Q: A tyrosine on a strand of my target, an Mtc1 family protein, rests against phenylalanine rings from an antibody Fv. What else holds them together?

The target: MATWTWRFEKSDGAETEPAVEPEEFTTQGDAESWLGEYWKPLLAGGAEQVRLFEDATEIYGPMSLKAAEEA

The starting Fv: VH: QVQLVQSGAEVKKPGASVKVSCKASGYTFTNAFMHWVRQAPGQGLEWMGNIFPQYGQTKYAPRLQDRVTMTRDTSTSTVYMELSSLRSEDTAVYYCARVQVGQPNNLAYWGQGTTVTVSS VL: DVVMTQSPLSLPVTLGQPASISCKSSQSLVSLSGGTELNWFQQRPGQSPRRLIYEVSNRSSGVPDRFSGSGSGTDFTLKISRVEAEDVGVYYCMQYLSIPPTFGQGTRLEIK

The predicted pose of the binder on its target:
Amino acid sequence: MATWTWRFEKSDGAETEPAVEPEEFTTQGDAESWLGEYWKPLLAGGAEQVRLFEDATEIYGPMSLKAAEEA
Amino acid sequence: QVQLVQSGAEVKKPGASVKVSCKASGYTFTNAFMHWVRQAPGQGLEWMGNIFPQYGQTKYAPRLQDRVTMTRDTSTSTVYMELSSLRSEDTAVYYCARVQVGQPNNLAYWGQGTTVTVSS
Amino acid sequence: DVVMTQSPLSLPVTLGQPASISCKSSQSLVSLSGGTELNWFQQRPGQSPRRLIYEVSNRSSGVPDRFSGSGSGTDFTLKISRVEAEDVGVYYCMQYLSIPPTFGQGTRLEIK
């Protein structure tokens, strides 16, 4: 059974420690729902972008958490 | 503000292909998912697939995966959806939709739609 | 795929009166983190869909407070407290917990 995880980064791709305790998930949907619930406190704590992994394989990223870049 | 502007209406014969464009502005194009959804006349909405423009990663609806291709051009901030081997049931309005920050499947911003008509 | 079922499919309403639209999912939309992954969209005649509500009850920016969402698990409701002429259109629920995201059949709201 695959394990789904997020990698938390500064905008330059440097890994950072998330302000919300990271979790492991068994489905992509649960990982994505978790992000949708916690992205604001993650951003406030210094994470600026994320990557999604299935085991050791990057599925997508970097995906920005910064709302201001939408303007 | 986020804006998604799609290419114009198309009329096609069965067996042909169509390529619809979606030009994005008002955000960093490469860092957010773009989804495609279509709507046949008088019908509901059907998800077709998505693309993450940074590296061009795609996921397609299983029913369409052998006929749909999604690509992007980062220099013009444009996503493309190409549907091949067109059938009359592919007649629909095709929409691009961009997700909300933090929620990769939450379709928050929609293009104006592109009507594709497939007739013999 | 998760099946989304709306009722009613046609909803004639008198101006100023309330309207209520039901949406049921074939499985729970509650994620392991406790979020519930359901949106409501409005599609006015001749326009693209517009998101009204995300995560069951959160109004999108610019959506009037006469629109509200509620529900849990598999049963969800969109309410309009006082229907206005501009509310004419088709309303869709959508789940986004699992791929592919799926929509209800739509509820056509009309002024009678």

A: Numbering sequentially along each chain, that is target Y60, against heavy F33 and F52. In CDR-H3, heavy V101 lies against target W39 and L65, heavy R98 forms a salt bridge with target E70, and heavy G102 and N105 hydrogen-bond to target G36 and E32. CDR-L1 meets the target helix at D30, S33 and W34. All structures and outcomes here come from computation rather than experiment.

Q: I only have budget for mutants that improve binding. Does heavy G26S qualify?

A: It doesn't; predicted binding drops sharply. This CDR-H1 glycine only grazes target E69, and the serine mutant cannot be placed reliably on the target. The loop may need a backbone shape that glycine adopts more easily.

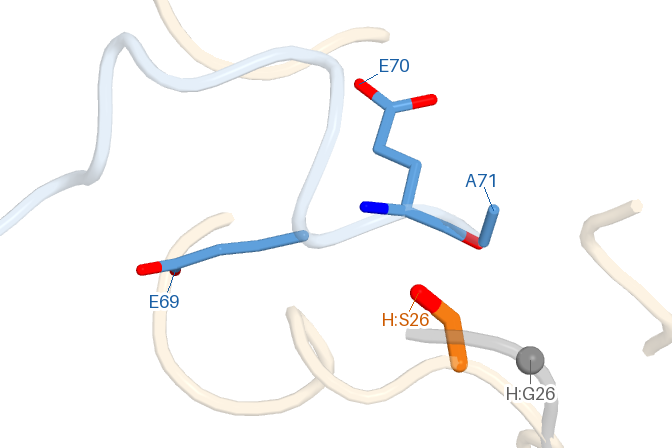
Heavy G26S is overlaid on the parent's pose near target E69, E70 and A71, with the old side chain gray, the new one orange and target residues blue. These views use one predicted model apiece and draw its polar contacts as dashes; the text follows the consensus of the predictions, so the two can differ.

Q: Should I prioritize light L32K when choosing which binders to make?

A: Yes; predicted binding rises. The CDR-L1 leucine touches target D30 and hydrogen-bonds to it through the backbone. Lysine keeps that, adds contact with target F25 and bonds to the backbone of target E24. A long, positive side chain plausibly suits this acidic patch. This mutant becomes the parent, the design that further mutations build on and are compared with.

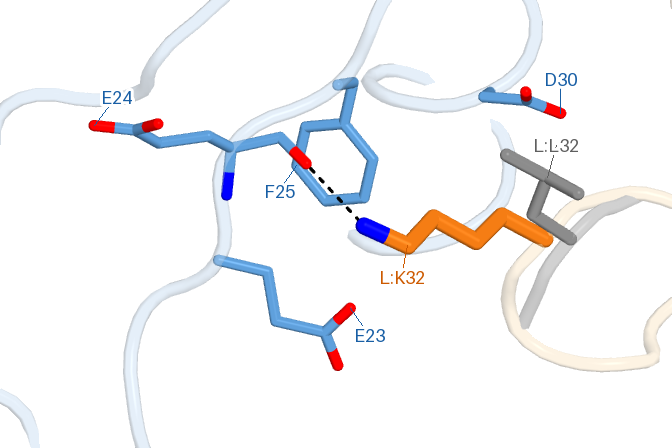
Light L32K is shown with target E23, E24, F25 and D30.

Q: What's heavy Y27W+Q57R likely to do to binding?

A: It is predicted to diminish it greatly. Heavy Y27 rests on target E69, whereas tryptophan only brushes target A71. In CDR-H2, heavy Q57 lies against target Y60, while arginine moves to target I59 and bonds to its backbone. Heavy F33 also loses target M63. Since the mutations come together, neither can be singled out.

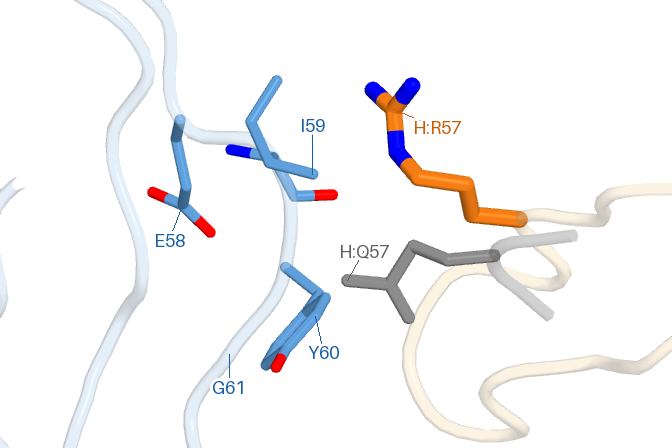
Heavy Q57R is shown with target E58, I59, Y60 and G61.

Q: Does light S33D earn a place in my budget?

A: No; modelled binding goes far down. The serine sits against target W34, and with aspartate there is no trustworthy pose. Repulsion from this acidic face of the target is a possible cause.

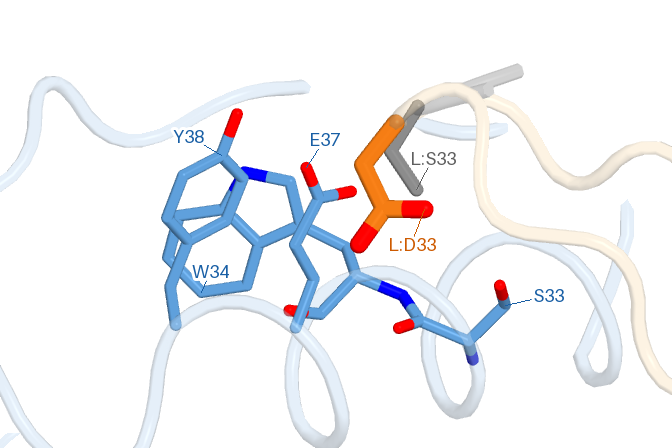
Light S33D is overlaid on the parent's pose beside target S33, W34, E37 and Y38.

Q: Should I prioritize heavy Q103I?

A: No; predicted binding falls steeply. The CDR-H3 glutamine lies against G36 on the target helix, and the mutant's placement is uncertain. A branched, nonpolar side chain may fit poorly so near the helix backbone.

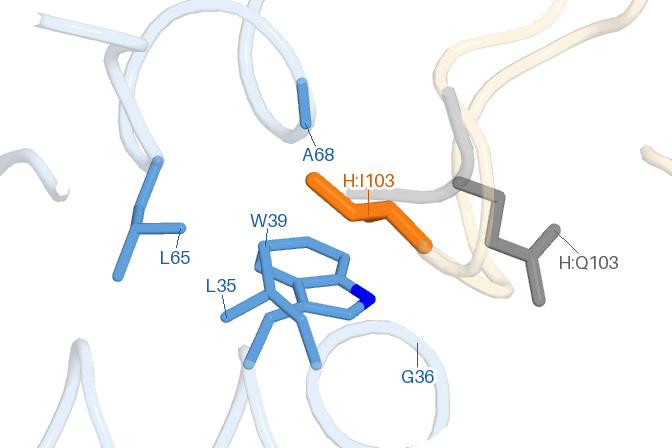
Heavy Q103I is shown with target L35, G36, W39 and L65.

Q: What should I expect from heavy Y55K?

A: Stronger predicted binding. The CDR-H2 tyrosine rests on target G61 and P62, while lysine forms a salt bridge with target E58. That pairing seems to outweigh both the nearby positive charge of target R51 and a lost contact between heavy F33 and target M63. The parent now carries this mutation too.

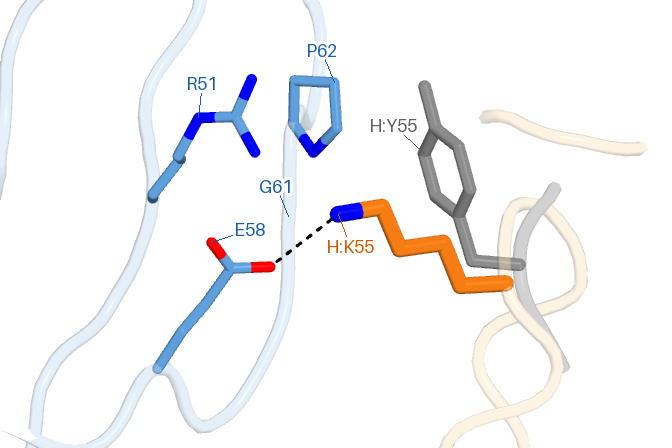
Heavy Y55K is shown with target R51, E58, G61 and P62.

Q: Does light S33R qualify for my budget?

A: It doesn't; computed binding is much weaker. Arginine keeps the serine's contact with target W34 and pairs with target E23. However, light K32 loses its own salt bridge to that glutamate, present in this parent, along with its contact with target F25. Arginine appears to compete with its neighbor. With both charges faring badly here, the position may need a small, neutral residue.

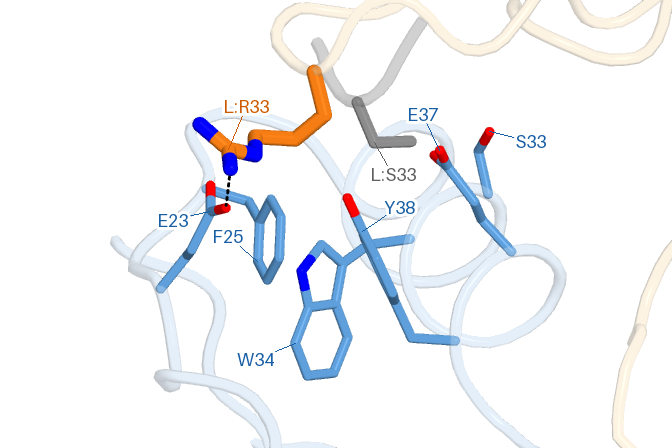
Light S33R is shown with target E23, F25 and W34.

Q: Should heavy N31D be a priority?

A: There's no particular reason; predicted binding is about unchanged, and the parent stays. The CDR-H1 asparagine touches target M63 and S64, bonding to the latter's backbone. Aspartate rests on target A67 instead, apparently an even trade.

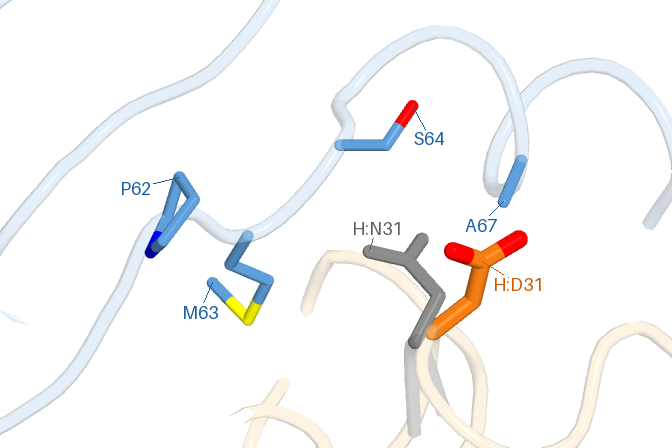
Heavy N31D is shown with target M63, S64 and A67.

Q: What's heavy R98Y likely to do?

A: Weaken binding considerably, the prediction says. In this parent the arginine has no stable contact with the target, and tyrosine makes none either, so contacts don't explain the loss.

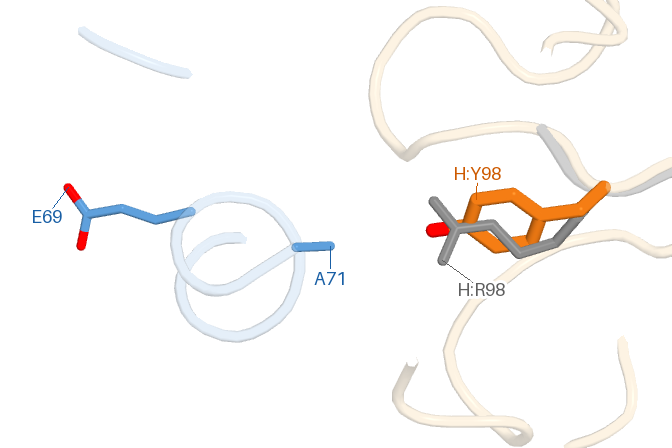
Heavy R98Y is shown with target E69 and A71.

Q: Is heavy Q103N worth some of my budget?

A: It isn't; predicted binding goes down. Glutamine now only skims target G36, and the shorter asparagine skims target E32 and G36. Elsewhere, heavy F33 regains target M63, but heavy N31 loses its bond to target S64. Taken with the isoleucine result, this suggests that glutamine's length and flexibility suit the loop.

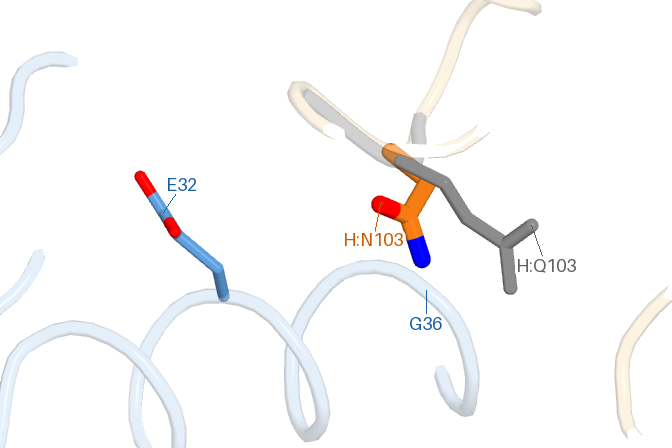
Heavy Q103N is shown with target E32 and G36.

Q: Should I prioritize heavy A32F?

A: Yes; modelled binding rises. The CDR-H1 alanine makes no lasting contact, whereas phenylalanine reaches target A67. Heavy N31 shifts from target S64 to A67, and heavy T28 gains a hydrogen bond to target E70. The ring probably fills space beside the target's C-terminal loop. This mutant is the new parent.

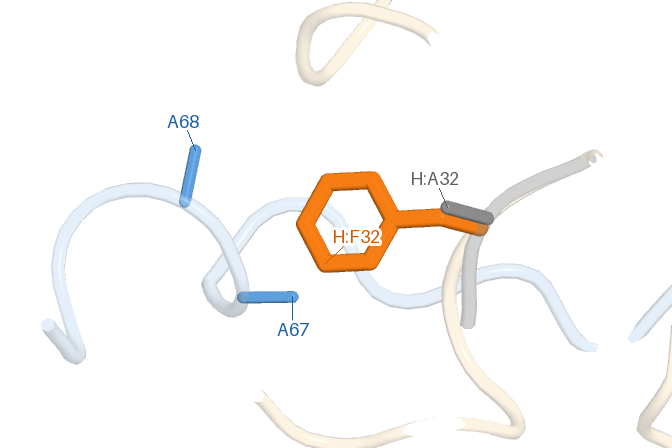
Heavy A32F is shown with target A67 and A68.

Q: What's heavy V99S likely to do to binding?

A: Likely nothing, going by the prediction, so the parent is kept. Neither residue at this CDR-H3 position engages the target consistently. Some contacts elsewhere lapse, including the bond from heavy T28 to target E70, at no evident cost.

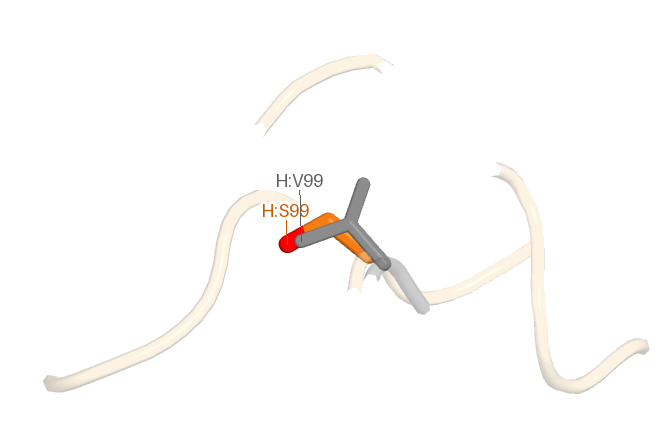
Heavy V99S is shown with no target residue close enough to draw.

Q: Does heavy K55T make the cut for my budget?

A: No; predicted binding goes down a long way. Threonine gives up the salt bridge with target E58 and merely grazes target G61. Since lysine also outranks tyrosine here, its charge and reach are probably what count.

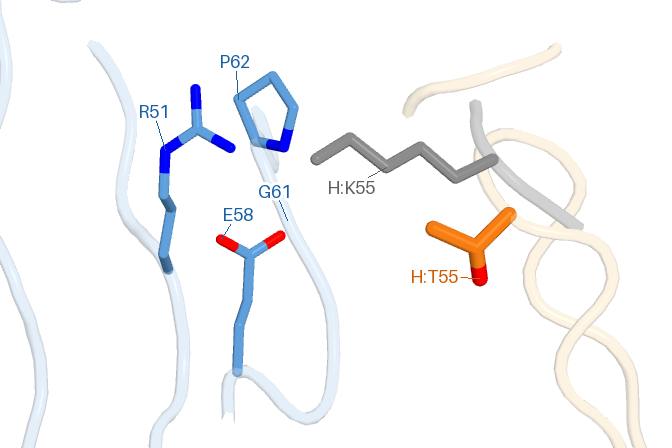
Heavy K55T is shown with target R51, E58, G61 and P62.

Q: Should I put heavy N31D+V99S high on my list?

A: Yes; predicted binding rises, and both mutations join the parent. Heavy D31 touches target A67 as the asparagine does, and heavy S99 comes just within reach of target E69. Elsewhere, heavy F32 gains target E69, framework residue heavy V2 meets target E70, and heavy G26 bonds backbone to backbone with target A71, although heavy T28, V101 and Q103 give up contacts.

The target's tail seems to settle differently. Each mutation alone is about neutral, heavy N31D in a parent lacking heavy F32, so the gain may depend on the combination.

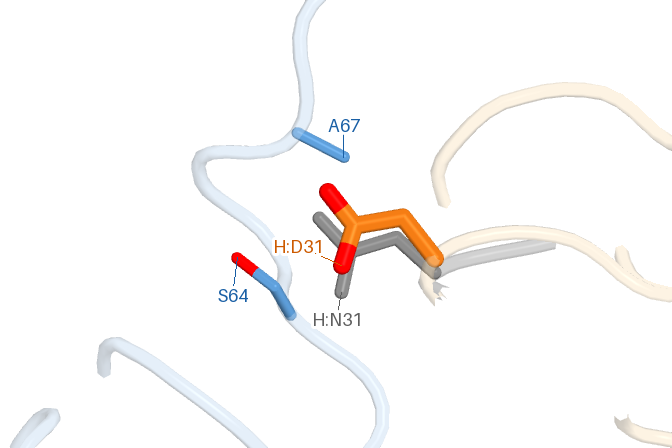
Heavy N31D is shown with target S64 and A67.

Q: What's the likely effect of heavy R98L+S99G?

A: A large loss of predicted binding. In this parent, heavy R98 forms a salt bridge with target E69 and bonds to its backbone, while heavy S99 brushes it. Neither replacement holds on to the target, and heavy V2 and G26 lose the tail too. Removing arginine is a plausible cause, given heavy R98Y, but glycine's share can't be separated.

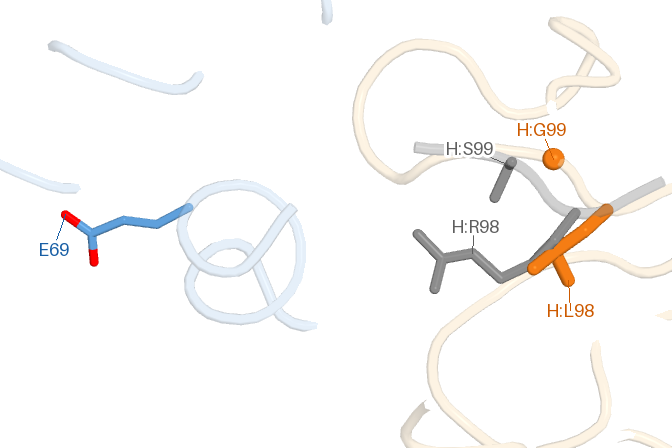
Heavy R98L+S99G is shown with target E69.

Q: Does light E37T qualify for my budget?

A: It doesn't; computed binding is flat, and the parent stands. The CDR-L1 glutamate hydrogen-bonds to target S33, which threonine hardly reaches, while heavy Q103 regains target G36. The hydrogen bond may be dispensable, or its loss offset.

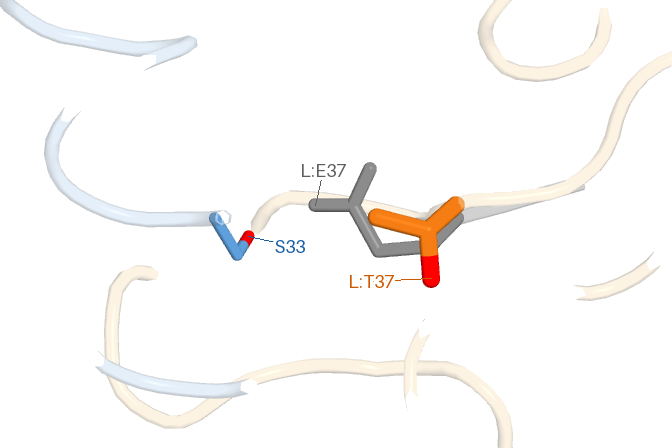
Light E37T is shown with target S33.

Q: Which design ranks highest overall?

A: The one with light L32K and heavy N31D+A32F+Y55K+V99S. It is predicted to bind far better than the start, with a confidently modelled interface.

Its sequence: VH: QVQLVQSGAEVKKPGASVKVSCKASGYTFTDFFMHWVRQAPGQGLEWMGNIFPQKGQTKYAPRLQDRVTMTRDTSTSTVYMELSSLRSEDTAVYYCARSQVGQPNNLAYWGQGTTVTVSS VL: DVVMTQSPLSLPVTLGQPASISCKSSQSLVSKSGGTELNWFQQRPGQSPRRLIYEVSNRSSGVPDRFSGSGSGTDFTLKISRVEAEDVGVYYCMQYLSIPPTFGQGTRLEIK

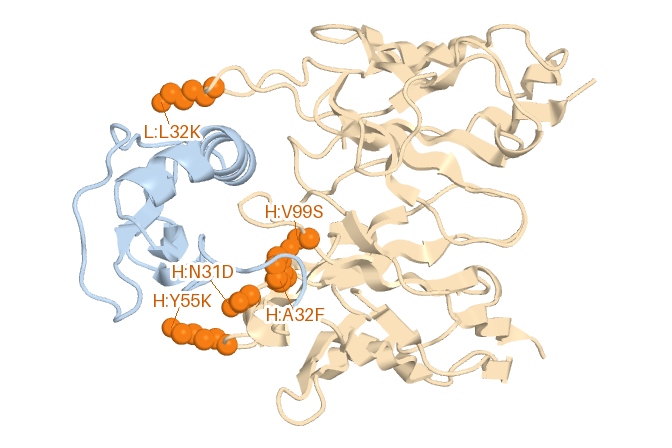
The whole final complex is shown with the target pale blue, the binder pale orange and side chains that differ from the start as orange spheres.

Q: So what does this target want from a binder?

A: The predictions favor long, positive side chains placed at particular glutamates: light K32 at target E23, heavy K55 at target E58 and heavy R98 at target E69. They also favor an aromatic heavy F32 against target A67 to E69, accompanied by heavy D31 and S99 together.

The modelled interface further rests on nonpolar contacts, with heavy F33 and F52 over target Y60 to M63 and heavy V101 against target W39 and L65. Heavy G102, heavy N105 and light S31 hydrogen-bond to the target helix. None of these is varied here, so their importance is inferred from the structure.

The predictions argue for keeping glycine at heavy 26, glutamine at heavy 103 and a small, neutral residue at light 33. They disfavor heavy Y27W+Q57R as a pair, replacing heavy K55 or R98, and adding a positive charge that competes for a glutamate its neighbor already holds.